# Nanobody design against a cupin domain protein

The target is a cupin domain-containing protein from Kyrpidia. The site addressed by the nanobody spans several strands and loops, mixing charged side chains with small nonpolar patches.

Target sequence: MEHHRFQMAEELTRRVAQGGPARVIQLSLPAGRVLDKHRVDAHLLAFVLRGRVVFEAFEPGGGPLTLGPAEMIAVGPGVPHRVESLEDAVLALVLVPPRVGEK

Starting nanobody sequence: QVQLQESGGGLVQAGGSLRLSCAASGSIGRILSTGWYRQAPGKQRELLASIYRNGYAEYADSVKDRFTISRDNAKNTVYLQINSLKPEDTAVYYCNSRVRVSRDKIGEYWGQGTQVTVSS

Residues are numbered sequentially along each chain, not by an antibody scheme. Of the binder's three recognition loops, CDR1 lies against target Ala31 and Gly32, CDR2 faces target Ala9, Glu10, Pro30 and Arg33, and CDR3 reaches a surface that includes target Val34, Thr66, Glu84 and Leu86.

Every structure and outcome here comes from computation, not from measured binding. Each variant is compared with the parent sequence, meaning the best design up to that point.

## 1. p.Tyr56Lys

Binder Tyr56, in CDR2, rests against target Ala9, Glu10 and Pro30. What happens when a flexible, positive lysine replaces it?

Result: Predicted binding is about the same, and the parent sequence stays. Lys56 gives up the packing but hydrogen-bonds to the backbone of target Glu10. Elsewhere, binder Leu32 gains contact with target Leu86, and binder Ser33 with target Gly32. These additions may offset the missing ring.

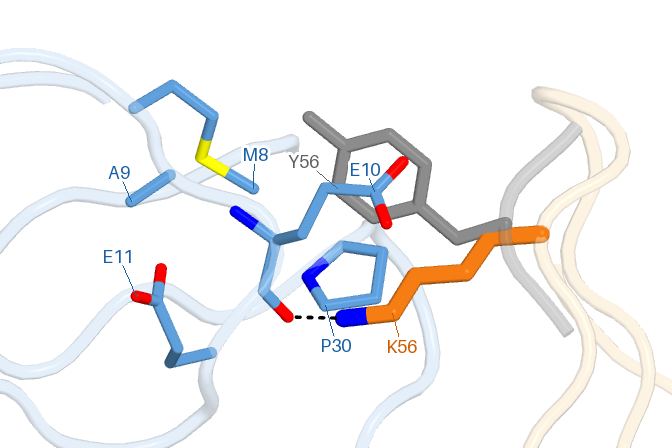
The p.Tyr56Lys replacement, with the old side chain in gray, the new in orange, and target Met8, Ala9, Glu10, Glu11 and Pro30 in blue. The close-ups each come from a single predicted structure, whose polar contacts are dashed; the text counts only contacts that most of the models share.

## 2. p.Asn54Ile

Binder Asn54, in CDR2, only grazes target Met8, Pro30 and Asp88. How does a nonpolar isoleucine fare here?

Result: The variant is expected to be a much weaker binder and is dropped. It has no reliable modelled placement, so its contacts are unknown. A branched, hydrophobic side chain may suit neither the loop's shape nor the nearby target Asp88.

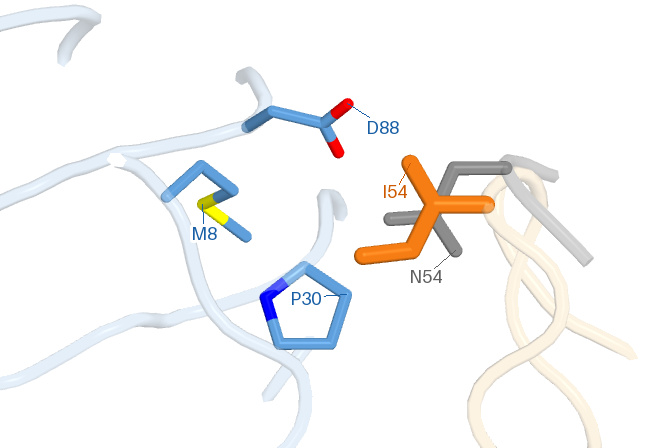
The p.Asn54Ile replacement beside target Met8, Pro30 and Asp88.

## 3. p.Ser33Ala

Binder Ser33, in CDR1, makes marginal contact with target Ala31 and Gly32. What does removing its hydroxyl do?

Result: This is a predicted gain, and Ala33 joins the parent sequence. The alanine merely brushes target Ala31, so contacts do not explain the improvement. One possibility is that it avoids burying a hydroxyl with no good partner.

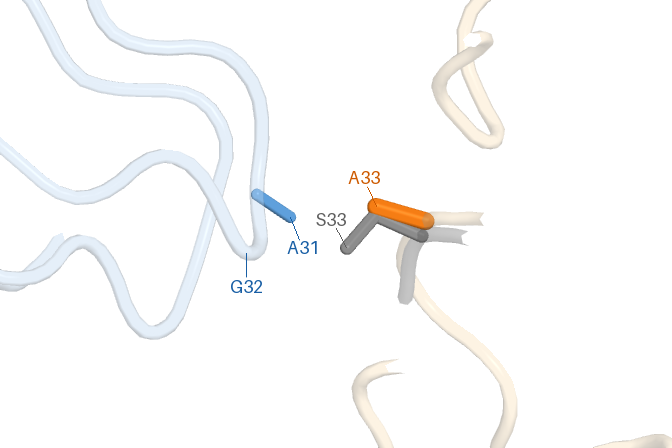
The p.Ser33Ala replacement with target Ala31 and Gly32.

## 4. p.Asp104Leu

In CDR3, binder Asp104 lies against target Thr66 and hydrogen-bonds to it. What follows from substituting leucine, similarly branched but nonpolar?

Result: A large predicted loss follows, so Asp104 stays. Leu104 is only in faint contact with target Val54, Thr66 and Leu86. Its side chain cannot accept a hydrogen bond, and it apparently finds too little packing to compensate.

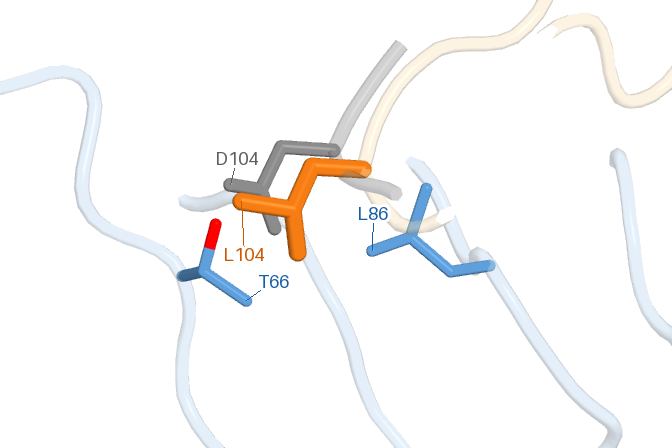
The p.Asp104Leu replacement near target Thr66 and Leu86.

## 5. p.Tyr52Glu

Binder Tyr52, in CDR2, presses against target Pro30 and Arg33 and hydrogen-bonds to the arginine. How does a negative glutamate compare?

Result: Much weaker binding is expected, and Tyr52 is retained. No dependable arrangement of the complex emerges. Although glutamate could attract target Arg33, it probably cannot replace the broad surface that a ring offers to proline and arginine.

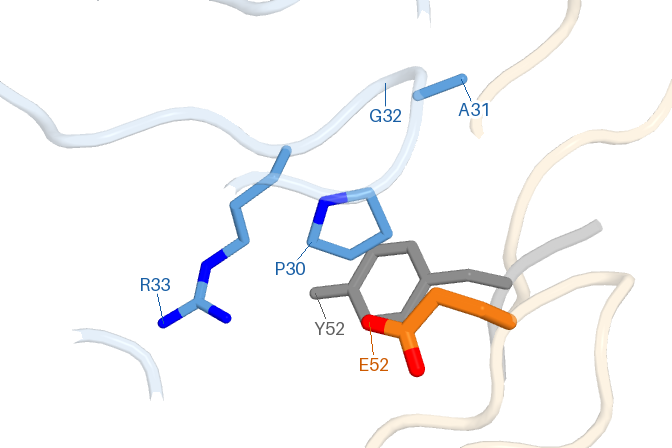
The p.Tyr52Glu replacement with target Pro30, Ala31, Gly32 and Arg33.

## 6. p.Arg103Lys

Binder Arg103, in CDR3, just reaches target Leu86. Does exchanging one positive side chain for another matter?

Result: The prediction is essentially unchanged, and the parent sequence stands. Lys103 has the same glancing contact, which suggests that arginine's particular shape contributes little here.

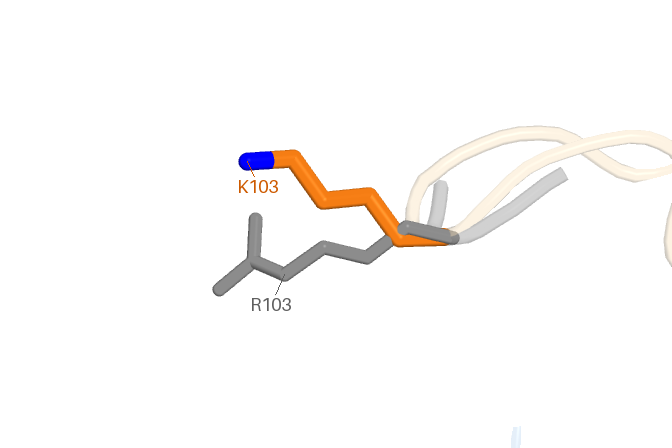
The p.Arg103Lys replacement, with no target residue near enough to draw.

## 7. p.Tyr52His

Binder Tyr52 lays its ring against target Pro30 and Arg33, with a hydrogen bond to the latter. What happens with histidine's smaller ring?

Result: The predicted loss is large, and the variant is set aside. His52 still contacts both residues, but its hydrogen bond goes to the backbone of target Ala31. Binder Arg100 also comes close to the like-charged target Arg52. A ring alone seems insufficient, and tyrosine's reach and bond to target Arg33 probably matter.

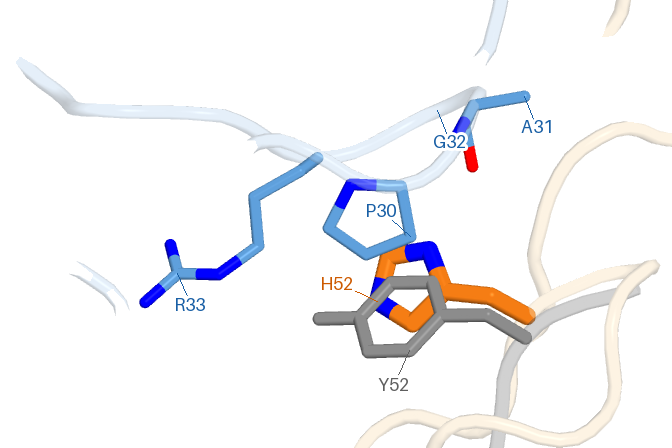
The p.Tyr52His replacement beside target Pro30, Ala31, Gly32 and Arg33.

## 8. p.Tyr52Asn

Binder Tyr52 combines packing against target Pro30 and Arg33 with hydrogen bonding. How does asparagine, a compact hydrogen-bonding residue, perform?

Result: This variant is expected to be a far weaker binder, so tyrosine remains. The nanobody cannot be placed with confidence. Asparagine likely lacks both the length and the surface needed here.

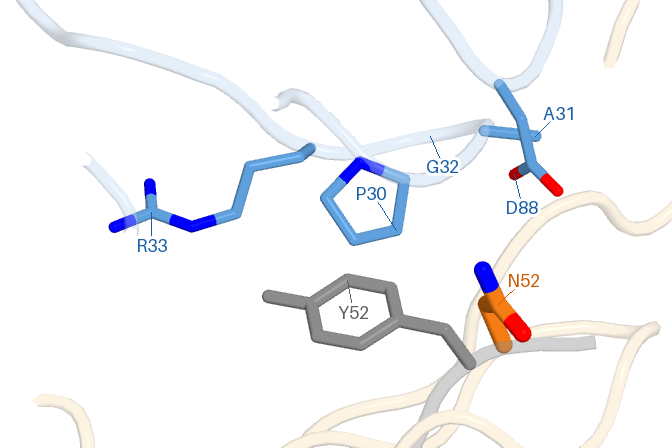
The p.Tyr52Asn replacement with target Pro30 through Arg33 and Asp88.

## 9. p.Ala57Arg

Binder Ala57, in CDR2, hydrogen-bonds through its backbone to target Glu10. What does a long, positive side chain change?

Result: The variant is expected to be a stronger binder and becomes the parent sequence, carrying Ala33 and Arg57. Arg57 keeps the backbone bond and forms no salt bridge with target Glu10. The contacts therefore leave the gain unexplained.

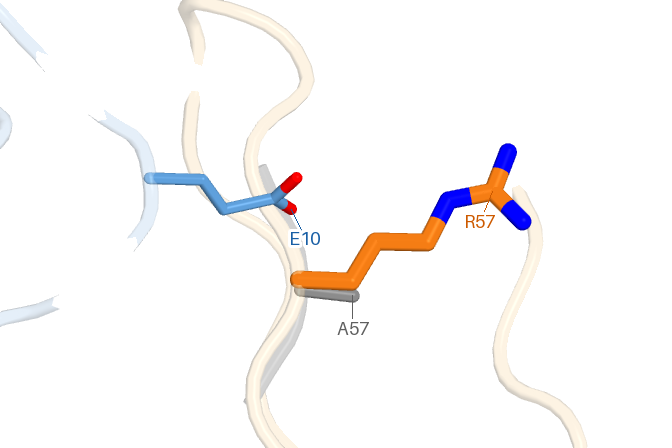
The p.Ala57Arg replacement next to target Glu10.

## 10. p.Tyr56Arg

In the current parent sequence, binder Tyr56 covers target Met8, Ala9, Glu10 and Pro30. How does arginine compare on this patch?

Result: It brings a predicted loss, and Tyr56 is kept. Arg56 hydrogen-bonds to the backbones of target Ala9 and Glu10 and lies against Glu10 and Pro30. However, binder Asn54 loses its packing with target Asp88, and binder Arg57 its bond to target Glu10. Since lysine is tolerated in an earlier parent sequence, these neighboring losses may matter more than the missing ring or added charge.

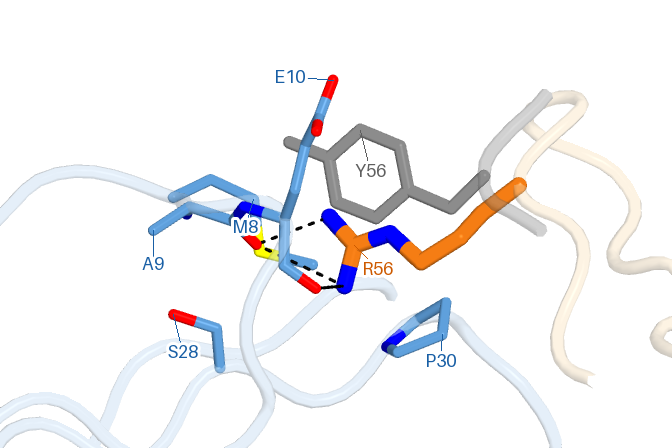
The p.Tyr56Arg replacement among target Met8, Ala9, Glu10, Ser28 and Pro30.

## 11. p.Lys105Arg

Binder Lys105, in CDR3, skims target Leu86. What is the effect of arginine's broader charged group?

Result: Neither a gain nor a loss is predicted, and Lys105 stays. Arg105 also hardly meets target Leu86, so this side chain probably contributes little directly.

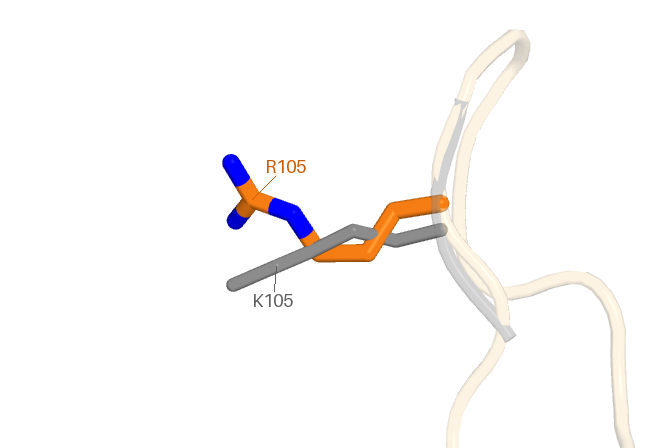
The p.Lys105Arg replacement, with no target residue within drawing range.

## 12. p.Glu58Arg

Binder Glu58, in CDR2, sits against target Arg33 and forms a salt bridge with it. What does reversing its charge do?

Result: A much weaker binder is expected, and the replacement is discarded. No trustworthy pose is found. The likely cause is loss of the salt bridge, perhaps compounded by repulsion between the arginines.

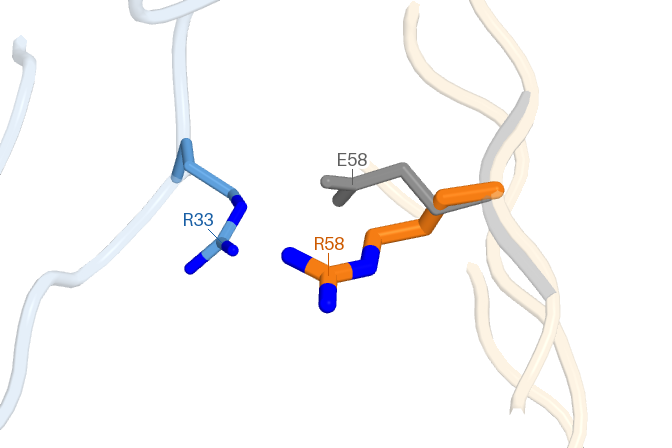
The p.Glu58Arg replacement overlaid on the parent sequence's pose, with target Arg33.

## 13. p.Arg103Ser

Binder Arg103 has only slight contact with target Leu86. How does a small, uncharged serine fare?

Result: Predicted binding holds about level, leaving the parent sequence as it is. The backbone of Ser103 hydrogen-bonds to target Arg52. With lysine also tolerated, this position seems to demand no particular length or charge.

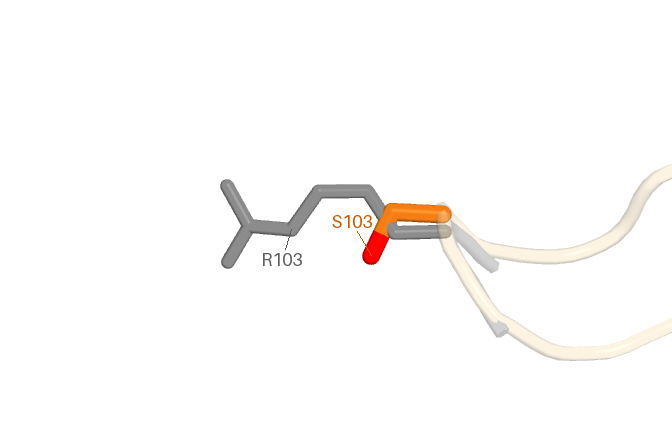
The p.Arg103Ser replacement, with no target residue close enough to appear.

## 14. p.Ile106Thr

Binder Ile106, in CDR3, nestles against target Glu84 and Leu86. What happens with the smaller, polar threonine?

Result: The variant is expected to bind about equally well and is not carried forward. Thr106 loses the packing with target Leu86 but stays against target Glu84, hydrogen-bonding to it through both backbone and side chain. Binder Arg98 also gains packing with target Gly32. The new contacts plausibly balance the lost one.

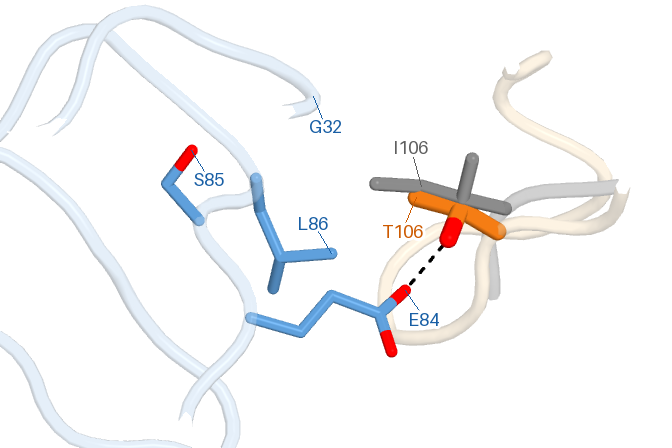
The p.Ile106Thr replacement with target Gly32, Glu84, Ser85 and Leu86.

## 15. p.Ile106Asn

Binder Ile106 presents a nonpolar surface to target Glu84 and Leu86. How does an amide side chain compare?

Result: No appreciable change is predicted, and Ile106 remains. Asn106 rests against target Glu84 and hydrogen-bonds to it and to the backbone of target Ser85. Polar bonding again appears able to stand in for hydrophobic contact.

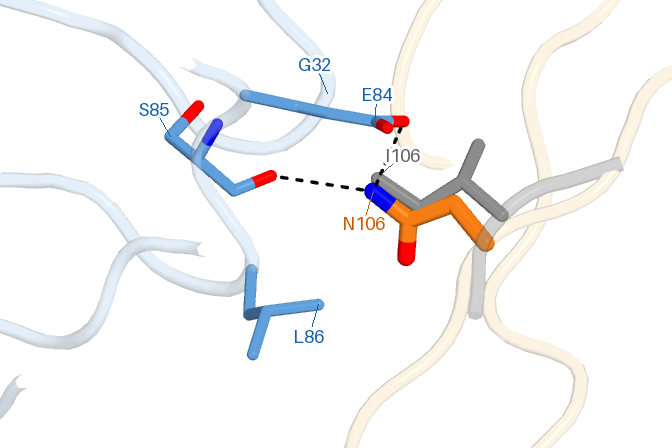
The p.Ile106Asn replacement beside target Gly32, Glu84, Ser85 and Leu86.

## 16. p.Glu58Ile

Binder Glu58 meets target Arg33 through both packing and charge pairing. What does an uncharged isoleucine do here?

Result: It causes a large predicted loss, so Glu58 is retained. The modelled complex is too uncertain to assign contacts. Because both neutral and positive replacements fare badly, the missing salt bridge is a better explanation than repulsion alone.

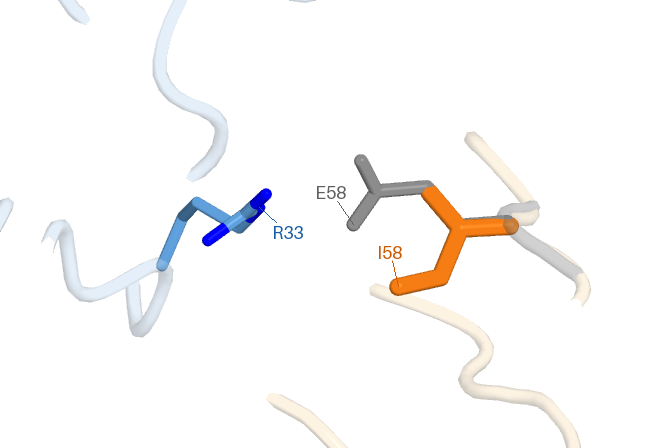
The p.Glu58Ile replacement superimposed on the parent sequence's pose, with target Arg33.

## 17. p.Arg57Leu

Binder Arg57 contacts target Glu10 through a backbone hydrogen bond. What happens when leucine takes its place?

Result: Expected binding is about the same, and Arg57 stays. Leu57 preserves the backbone bond. Arginine's advantage over alanine is thus unlikely to depend on charge. A larger side chain might support the local backbone shape, though the contacts do not show this.

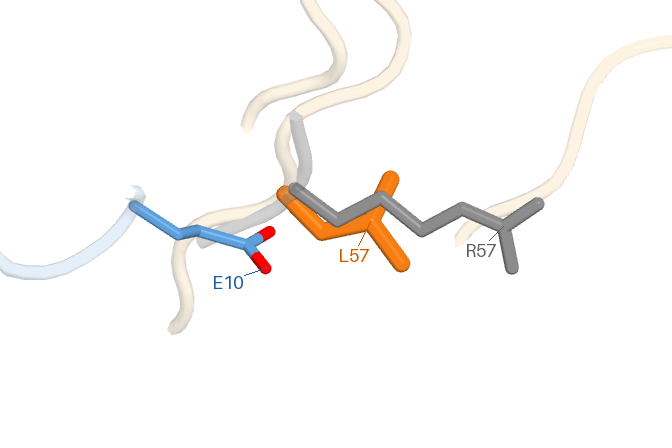
The p.Arg57Leu replacement next to target Glu10.

## The best design and what this target wants

The best design carries p.Ser33Ala + p.Ala57Arg. It is expected to be a stronger binder than the starting nanobody, and its interface is predicted with moderate confidence.

Final sequence: QVQLQESGGGLVQAGGSLRLSCAASGSIGRILATGWYRQAPGKQRELLASIYRNGYREYADSVKDRFTISRDNAKNTVYLQINSLKPEDTAVYYCNSRVRVSRDKIGEYWGQGTQVTVSS

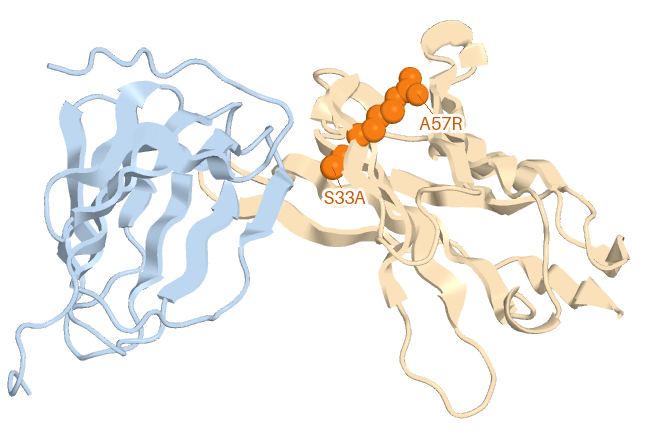
The whole final complex, with the target in pale blue, the binder in pale orange, and the side chains from p.Ser33Ala + p.Ala57Arg as orange spheres.

The predictions favor a binder that engages target Arg33 in two ways: a ring and hydrogen bond from Tyr52, and a negative charge from Glu58. They also favor polar side chains at binder positions 54 and 104, with asparagine against target Asp88 and aspartate bonded to target Thr66, although only one alternative is tested at each.

Other modelled contacts remain untested. Binder Leu32 lies against target Ala31 and Gly32, binder Arg98 forms a salt bridge with target Glu84, and binder Arg100 hydrogen-bonds to the backbone of target Leu86.

Elsewhere on the binder, the predictions prefer alanine to serine at 33 and arginine to alanine at 57, where leucine does about as well as arginine. Position 56 suits tyrosine and, in the starting sequence, tolerates lysine. Position 106 accepts either nonpolar packing or hydrogen bonding, while 103 and 105 are indifferent to the replacements tried.

The predictions argue against shrinking binder Tyr52, removing the negative charge at 58, placing arginine at 56, or putting branched hydrophobic side chains at 54 and 104.